# Fitting an antibody Fv to a bacterial Nudix hydrolase domain-containing protein

This site on a bacterial Nudix hydrolase domain-containing protein posed a problem of mixed chemistry. Its helices and loops placed exposed leucines among glutamines and charged side chains, so a binder had to cover greasy patches while replacing the hydrogen bonds that nearby polar groups would otherwise make with water.

Target sequence: MRCLFTMDTKDYPKDGKRIVRPSTRSIIIKENRLALVYSQKYHYYKFPGGGIEAQEDPKSALIRETLEETGLAVIPTSIREYGYVHRIQKGEPEGIFIQDNYYYFCETRQGVGGTHLDDYEEAEGFTLAFVTSEEALQENQLKDHASADPLMIQRESRVMNLLVAEGYLDKKR

Starting Fv: VH: EVQLVESGGGLIQPGGSLRLSCAASGLTVSRQLMSWVRQAPGKGLEWVSVITPRGIIYYADSVKGRFTISRDNSKNTLYLQMNSLRAEDTAVYYCARTLLGYLSWGQGTLVTVSS VL: DIQMTQSPSSLSASVGDRVTITCQASQDIGLFLNWYQQKPGKAPKLLIYDADILHTGVPSRFSGSGSGTDFTFTISSLQPEDIATYYCQQNYSNDWTFGQGTRLEIK

Predicted structure:
């Protein structure tokens, strides 16, 4: 899978303990709109997805996280690799945090099922939205996201812009 | 193609008022993060004000209380109402659209505040 | 209010030279930094956004690097048409502030 870009803050000791958290993200395009998760509390859009669990393969994580966050059922045979983003920064409370986010194109079955949000997702008011790339990018660039992770929002926005630049989405001017 | 055309600049005495306009084409002003940025003659760029798609407004401290940013969605136009003008407000005023955290600029309109 | 400090304030270089301009933020701004070029009598033009991403149509001799508080803008081989004033700008906060500018001239 190709590296889309790297986000390296260089704010950590090079010999620090490494904490690695791989994650998957679903790219679902319907009629030139992205299926995204919107945070009602913090006003940002992100691709559906989340952490790959220790004994979980990436496709299973993609299907599970997309269903839990959005109610969309991914068609497993439709999953295609797009690329990954390498993120490396200062860990909390210390050390080096490394997160690779793997992005996959996928298709979904008709209809929207129920969600299964964890406590923080429910508190943020995560909801499914189908929006143009411009709508998502305009929302994400606003700096009213409170305590939401600004590098995560920047990452998601750069991936959306790459999809447009590579012709997967049409801005319609 | 996106175009931003500023107008309404001119010569005004200190304490006076002036309203700048920015006519937009190729974008919908109400759906954009829209800004005013100014540049005094021979000086650097200074951000003045921004209005978000949701209508949230921010001002630079140097203009707060004197300047008002607004928009008219039916005319697809951004405005800057400048009251209590001072000599240090003399500048070219640019209208700008922000996307991906960077500015796309108009050509500017000159405001000169001089007695 | 985030202060942006550029160095140098002005610079003379010969065609073909490598040119480097620095920008320092008063606080950690992550990767939220842009670089603009402004020629006399013209509006500023975006060159680089998010610290190191080259804007569409910008020649590859332009580059950016850095994170946190220290950022660098580089022209790998100066061309005559690169005579301009260069500005950094933070977009970490909603009150986007600019550096004071660096005027670049040909020797």
């Amino acid at each position: 899978m190709r590296c889309l870009f790297t986000m390296d803050t260089k704010d950590y000791p090079k010999d620090g303990k490494r904490i690695v958290r791989p994650s998957t993200r679903s790219i679902i395009i319907k009629e030139n709109r992205l299926a995204l998760v919107y945070s009602q509390k913090y006003h940002y859009y992100k691709f559906p997805g989340g952490g790959i669990e220790a004994q979980e393969d990436p496709k299973s994580a993609l299907i599970r996280e997309t269903l839990e966050e959005t109610g969309l059922a991914v068609i497993p045979t439709s999953i295609r690799e797009y690329g990954y983003v390498h993120r490396i920064q200062k860990g909390e409370p210390e050390g080096i945090f490394i997160q690779d986010n793997y992005y996959y194109f996928c298709e979904t079955r008709q209809g929207v099922g129920g969600t299964h949000l964890d406590d923080y997702e429910e508190a943020e008011g995560f909801t499914l939205a189908f929006v143009t790339s411009e709508e998502a990018l305009q929302e994400n660039q606003l700096k009213d996201h409170a305590s939401a992770d600004p590098l995560m929002i920047q990452r998601e926005s750069r991936v959306m812009n790459l999809l447009v630049a590579e012709g997967y989405l049409d801005k319609k001017r | 193609e996106v175009q931003l055309v500023e107008s309404g600049g001119g010569l005004i005495q200190p304490g006076g008022s002036l309203r700048l306009s920015c006519a937009a084409s190729g974008l919908t002003v109400s759906r954009q993060l829209m800004s005013w940025v100014r540049q005094a003659p021979g000086k650097g760029l200074e951000w003045v004000s921004v209005i978000t798609p949701r209508g949230i407004i921010y001002y630079a401290d140097s203009v707060k209380g004197r300047f008002t940013i607004s928009r008219d969605n039916s005319k697809n136009t951004l405005y800057l109402q400048m009251n209590s003008l001072r000599a240090e407000d003399t500048a070219v005023y640019y209208c700008a659209r922000t996307l991906l955290g960077y500015l796309s600029w108009g050509q500017g309109t000159l405001v000169t505040v001089s007695s | 209010d985030i202060q942006m400090t550029q160095s140098p304030s002005s610079l003379s270089a010969s065609v073909g030279d490598r040119v480097t301009i620095t920008c320092q933020a008063s606080q950690d701004i992550g990767l939220f930094l842009n670089w603009y070029q402004q020629k006399p009598g013209k509006a500023p033009k975006l060159l680089i956004y998010d610290a190191d991403i080259l804007h569409t149509g910008v020649p590859s001799r332009f580059s950016g690097s850095g994170s946190g508080t220290d950022f660098t803008f580089t022209i790998s081989s100066l061309q005559p048409e690169d005579i301009a004033t260069y500005y950094c700008q933070q977009n970490y906060s909603n009150d986007w502030t600019f550096g004071q500018g660096t005027r670049l001239e040909i020797k």

Both the structures and the outcomes here were computed, with every verdict coming from a prediction and none from an experiment. Antibody residues are marked heavy or light and numbered sequentially along each chain. Each round was compared with the parent sequence, meaning the best design up to that point.

## Round 1: heavy Leu99His/Gly101Ile

In CDR-H3, heavy Leu99 lay against target Leu137 and Gln138, and the backbones of heavy Leu99 and Gly101 both hydrogen-bonded to target Gln141. The pair of substitutions ranked worse and was dropped. The variant could not be placed reliably on the target. A polar ring replacing leucine, or bulk replacing glycine, may have disturbed the loop, but the effects could not be separated.

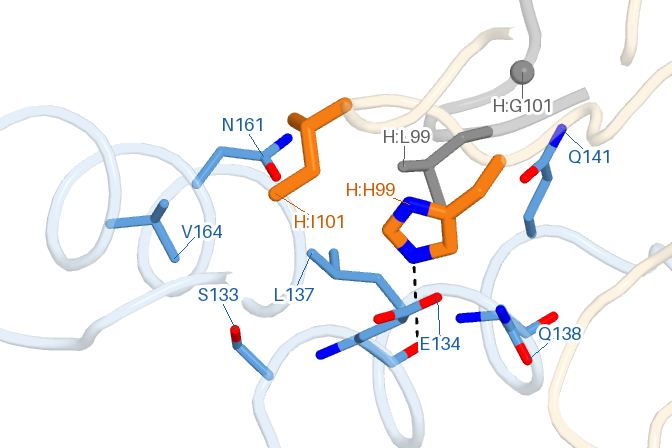
Heavy Leu99His/Gly101Ile is shown with old side chains in gray, new ones in orange, and target residues, including Leu137, Gln138 and Gln141, in blue. The close-ups each come from a single predicted structure, whose polar contacts are dashed; a bond that most other predictions lack is treated as absent in the text.

## Round 2: light Leu31Gly

Light Leu31, in CDR-L1, covered target Met7 and Leu151. Removing its side chain was predicted to impair binding, so the leucine stayed. No trustworthy pose emerged, although glycine would plausibly leave that hydrophobic patch uncovered and loosen the loop.

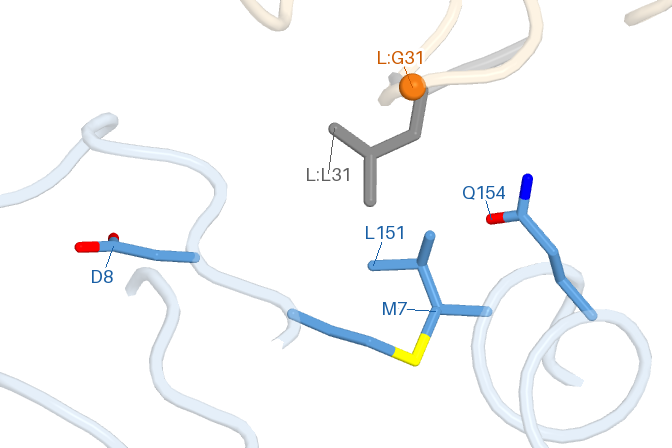
Light Leu31Gly is overlaid on the parent's pose near target Met7 and Leu151.

## Round 3: heavy Tyr102Leu/light Ile53Val

Heavy Tyr102 in CDR-H3 had no persistent contact with the target, while light Ile53 in CDR-L2 rested against target Arg158. Together the substitutions gave a large predicted gain, and the variant became the parent sequence.

Heavy Leu102 likewise found no lasting partner, light Val53 still met target Arg158, and neighboring light Asp52 gained a salt bridge to that arginine. The smaller valine may have made room for the charge pair, or the leucine may have helped CDR-H3 settle. Neither substitution was tested alone.

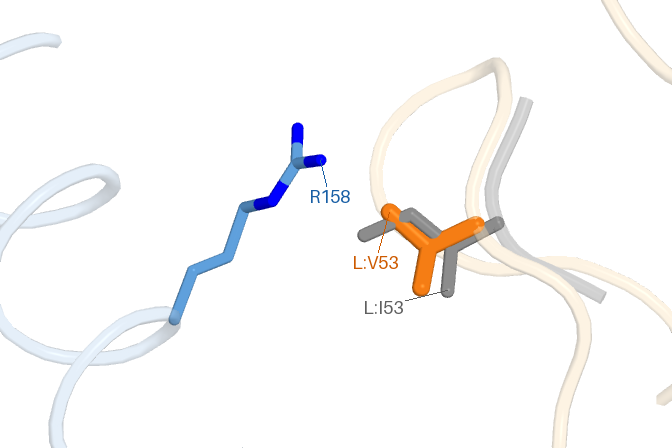
Light Ile53Val is shown beside target Arg158.

## Round 4: heavy Pro53Leu/Arg54Val

In CDR-H2, heavy Pro53 grazed target Gln138, and heavy Arg54 leaned on target His43 while forming a salt bridge with target Glu139. This variant underperformed badly in silico and was discarded. Its pose was uncertain. Valine could not replace the arginine's charge, and losing proline may have changed the loop's shape, so either could have been responsible.

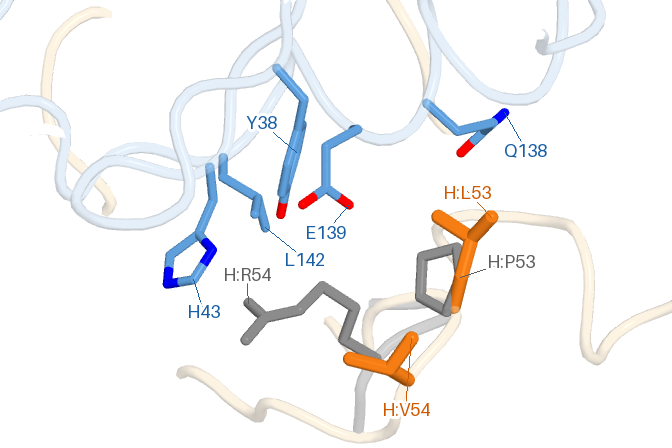
Heavy Pro53Leu/Arg54Val is superimposed on the parent's pose near target His43, Gln138 and Glu139.

## Round 5: heavy Leu33Phe/Pro53Tyr

Heavy Leu33 in CDR-H1 hydrogen-bonded through its backbone to target Gln138 and sat against target Gln141. Heavy Pro53 only brushed target Gln138. The result was a large predicted loss, leaving the parent sequence unchanged. With no dependable model of the complex, crowding by one or both aromatic rings remained a guess.

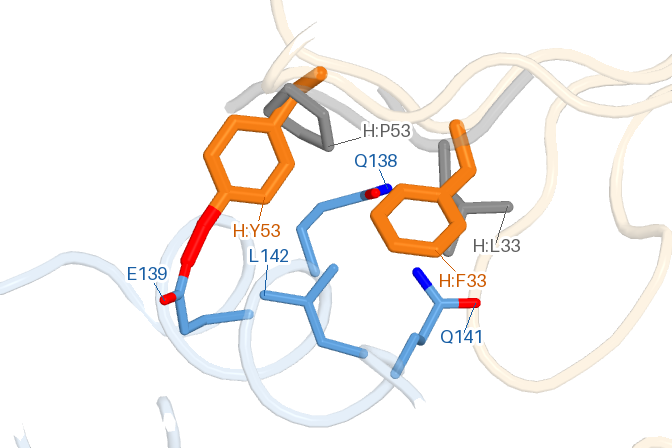
Heavy Leu33Phe/Pro53Tyr appears with target Gln138, Glu139, Gln141 and Leu142.

## Round 6: heavy Thr52Ser

Heavy Thr52 in CDR-H2 touched target Leu142. Serine ranked better and was carried forward. It preserved that contact, and heavy Ile56 now reached the same leucine. Removing threonine's methyl group probably let the loop close more snugly around this exposed hydrophobic side chain.

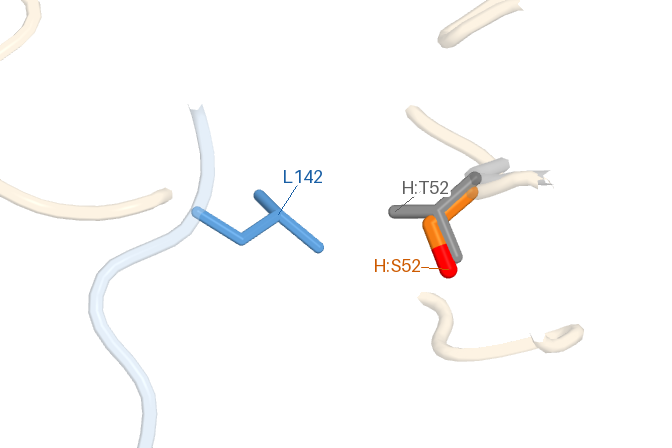
Heavy Thr52Ser is shown next to target Leu142.

## Round 7: heavy Gly26Ala/Leu33Ile

These CDR-H1 residues both made backbone hydrogen bonds, heavy Gly26 to target Lys172 and heavy Leu33 to target Gln138. The leucine also contacted target Gln141 and Leu142. The combination was predicted to impair binding and was not kept.

Heavy Ile33 retained the leucine's contacts, but heavy Ala26 lost its bond. Farther away, light Ser67 gained a hydrogen bond to the backbone of target Asp8, and light Leu31 came off target Leu151. This suggested a shift in how the Fv sat, which either substitution could have caused.

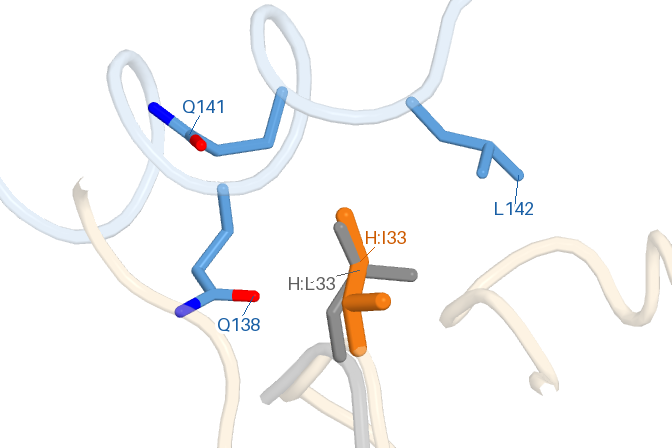
Heavy Leu33Ile is drawn with target Gln138, Gln141 and Leu142.

## Round 8: heavy Pro53Tyr

Heavy Pro53, with its glancing contact to target Gln138, was now replaced alone. The variant ranked far worse, and proline was retained.

Heavy Tyr53 scarcely reached target Glu139. Heavy Arg54 left target His43 and gained a hydrogen bond to target Tyr38, while heavy Gly26 lost its bond to target Lys172. Proline restricts the backbone, so it likely served to shape CDR-H2 and aim the arginine. This substitution might also have been enough to explain round 5.

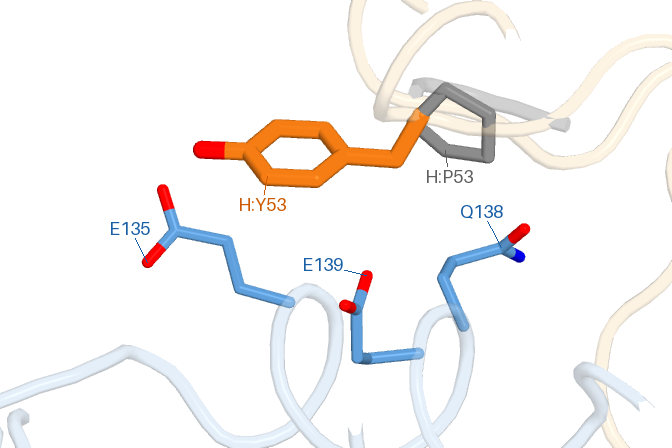
Heavy Pro53Tyr is shown near target Glu135, Gln138 and Glu139.

## Round 9: heavy Leu33Ser

Heavy Leu33 offered a nonpolar surface to target Gln141 and Leu142, alongside its backbone bond to target Gln138. Serine ranked about the same, so the parent sequence stood.

Heavy Ser33 kept the backbone bond and added side-chain hydrogen bonds to both glutamines. However, heavy Ile56 and Tyr58 also withdrew from target Leu142, and heavy Gly26 lost its bond to target Lys172. The new polar contacts apparently offset those losses.

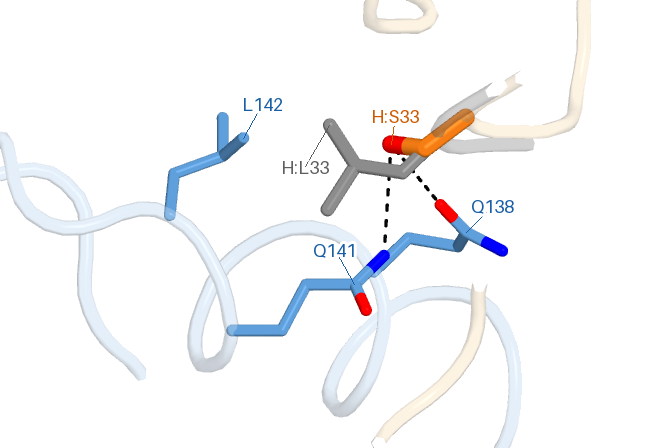
Heavy Leu33Ser appears beside target Gln138, Gln141 and Leu142.

## Round 10: heavy Thr98Ser

Heavy Thr98 in CDR-H3 engaged target Gln138 and Gln141 through backbone hydrogen bonds. The serine variant outperformed in silico and became the parent sequence. Those bonds persisted, and the serine hydroxyl added one to target Gln141, although heavy Leu100 lost its backbone bond to that residue. Without the adjacent methyl group, the hydroxyl may have been freer to face the glutamine's amide.

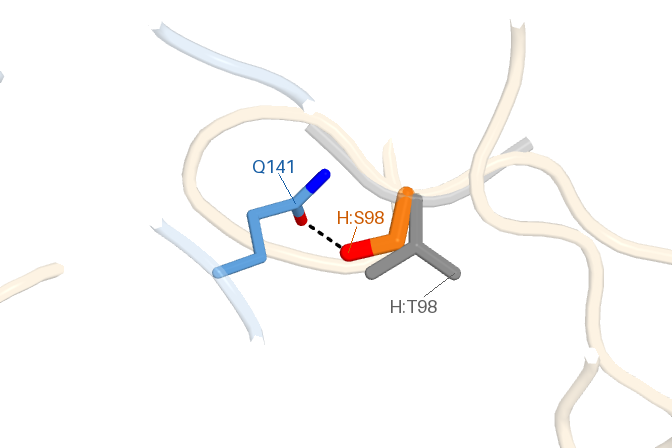
Heavy Thr98Ser is shown with target Gln141.

## Round 11: light Gly30Leu

Light Gly30 in CDR-L1 had no consistent partner on the target. Leucine was predicted to improve binding and was adopted. Its side chain settled against target Leu151, probably burying more of the hydrophobic patch next to light Leu31.

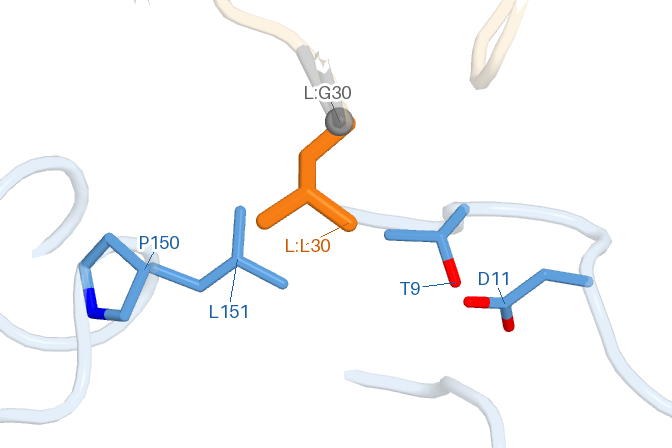
Light Gly30Leu is drawn among target Thr9, Asp11, Pro150 and Leu151.

## Round 12: light Tyr92Phe

Light Tyr92 in CDR-L3 made only marginal contact with target Lys143. The ranking was essentially unchanged, and tyrosine stayed. Phenylalanine skimmed target Lys143 and Pro150, suggesting that the hydroxyl had contributed little at this edge of the interface.

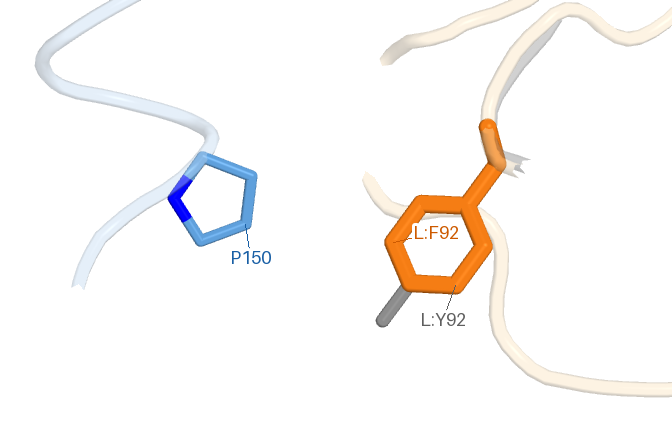
Light Tyr92Phe is shown near target Pro150.

## Round 13: heavy Ile56Thr

Heavy Ile56 was among the CDR-H2 residues surrounding target Leu142. Threonine proved neutral in silico and was not carried forward. It maintained the contact, presumably because its similarly branched side chain could still present a methyl group to the leucine.

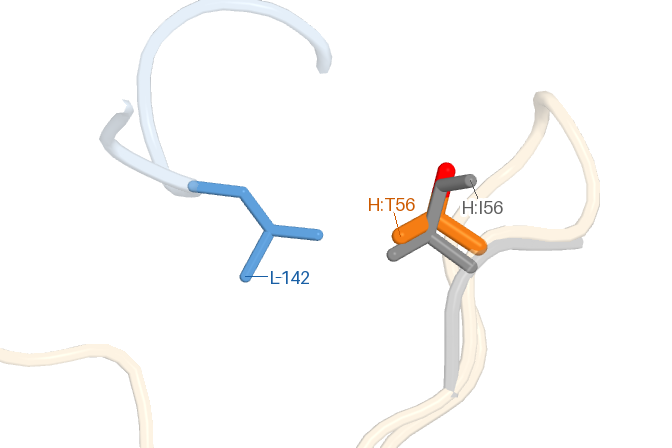
Heavy Ile56Thr appears next to target Leu142.

## Round 14: heavy Leu33Phe/Arg54Tyr

Heavy Leu33 still met target Gln138, Gln141 and Leu142, while heavy Arg54 lay along target His43 and Glu139, pairing with the glutamate's charge. Replacing both produced a predicted loss, and the variant was set aside.

Heavy Phe33 kept the leucine's contacts and added packing against target Gln138. Heavy Tyr54 touched target Glu139 but lost the salt bridge and the histidine contact. Elsewhere, heavy Gln32 gained packing with target Gln138, heavy Arg97 formed a salt bridge to target Glu134, and light Asn94 left target Leu142. Losing heavy Arg54 was a plausible cause, consistent with round 4, but the phenylalanine could not be ruled out.

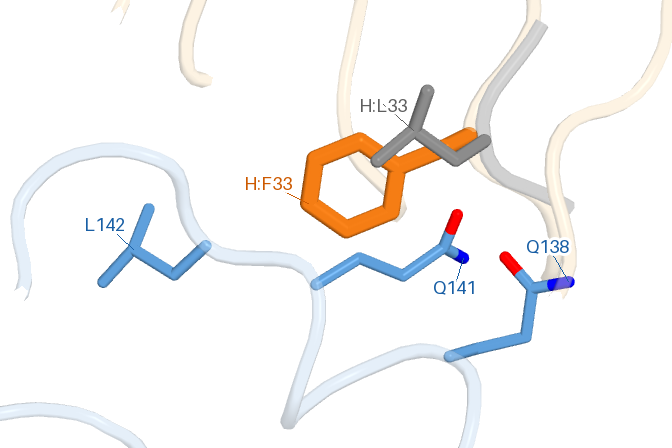
Heavy Leu33Phe is shown with target Gln138, Gln141 and Leu142.

## Round 15: light Asn94Met

Light Asn94 in CDR-L3 touched target Leu142 and hydrogen-bonded to the backbone of target Lys143. Methionine underperformed in silico and was rejected. It lay against both residues without making the hydrogen bond. Heavy Leu33 also lost contact with target Leu142, though heavy Leu100 regained its backbone bond to target Gln141. Nonpolar contact seemed a poor exchange for satisfying a polar backbone group.

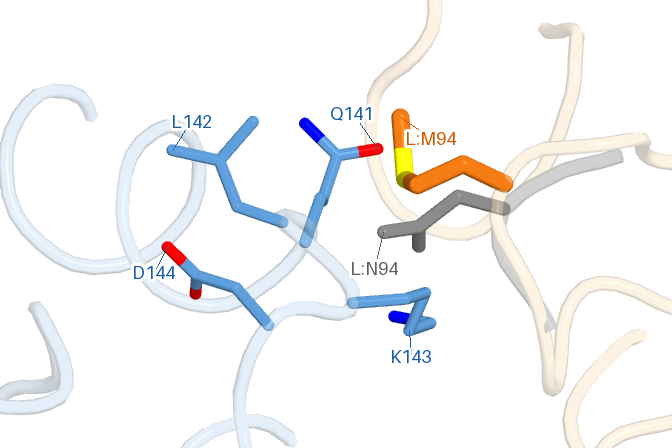
Light Asn94Met is drawn beside target Gln141, Leu142, Lys143 and Asp144.

## Round 16: light Asp50Gln

Light Asp50 in CDR-L2 hydrogen-bonded to target Gln154 and nestled against both it and target Arg158. Glutamine was predicted to impair binding severely, so aspartate remained.

Light Gln50 still touched both residues, but its hydrogen bond went to the backbone of target Gln154. Heavy Leu100 again recovered its bond to target Gln141. The longer side chain probably spoiled the original bonding geometry, and removing a negative charge beside an arginine may have added to the cost.

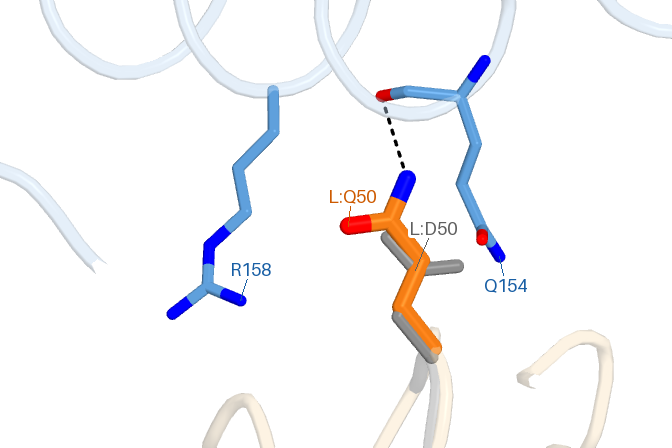
Light Asp50Gln is shown with target Gln154 and Arg158.

## The final design and what the predictions favored

The best design came from round 11 and ranked far better than the start. It carried heavy Thr52Ser/Thr98Ser/Tyr102Leu and light Gly30Leu/Ile53Val.

Final Fv: VH: EVQLVESGGGLIQPGGSLRLSCAASGLTVSRQLMSWVRQAPGKGLEWVSVISPRGIIYYADSVKGRFTISRDNSKNTLYLQMNSLRAEDTAVYYCARSLLGLLSWGQGTLVTVSS VL: DIQMTQSPSSLSASVGDRVTITCQASQDILLFLNWYQQKPGKAPKLLIYDADVLHTGVPSRFSGSGSGTDFTFTISSLQPEDIATYYCQQNYSNDWTFGQGTRLEIK

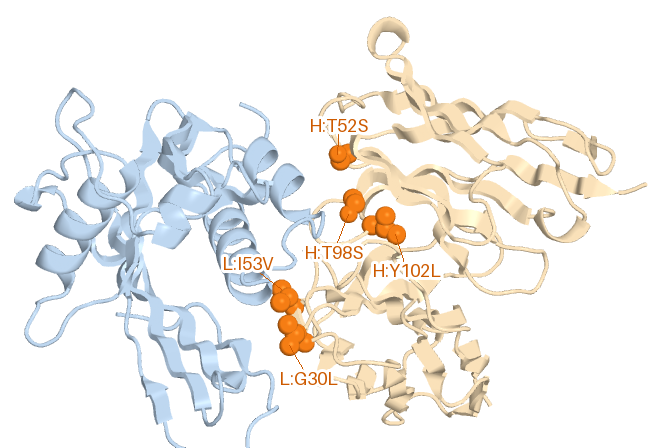
The final complex is shown with the target in pale blue, the binder in pale orange, and side chains that differ from the start as orange spheres.

On the heavy chain, the predictions favored hydrogen bonds to target Gln138 and Gln141, supplied largely by the backbone at heavy positions 33, 98 and 99. Serine was preferred to threonine at heavy 52 and 98. Around this polar center, heavy Leu99 and Leu100 covered target Leu137, while heavy Leu33, Ser52, Ile56 and Tyr58 enclosed target Leu142. Heavy Pro53 was worth preserving despite its faint contact. So, probably, was heavy Arg54 opposite target Glu139, although it was never changed alone.

On the light chain, they favored leucines at 30 and 31 over the patch formed by target Met7 and Leu151, a short acidic side chain at 50 beside target Gln154 and Arg158, and asparagine at 94 to satisfy the backbone of target Lys143.

Serine at heavy 33, threonine at heavy 56 and phenylalanine at light 92 were tolerated without benefit. The changes to avoid, by these predictions, were adding bulk at heavy 53, altering heavy Leu99 and Gly101 together, stripping the side chain from light 31, and trading the short polar residues at light 50 and 94 for longer ones that could not make the same hydrogen bonds.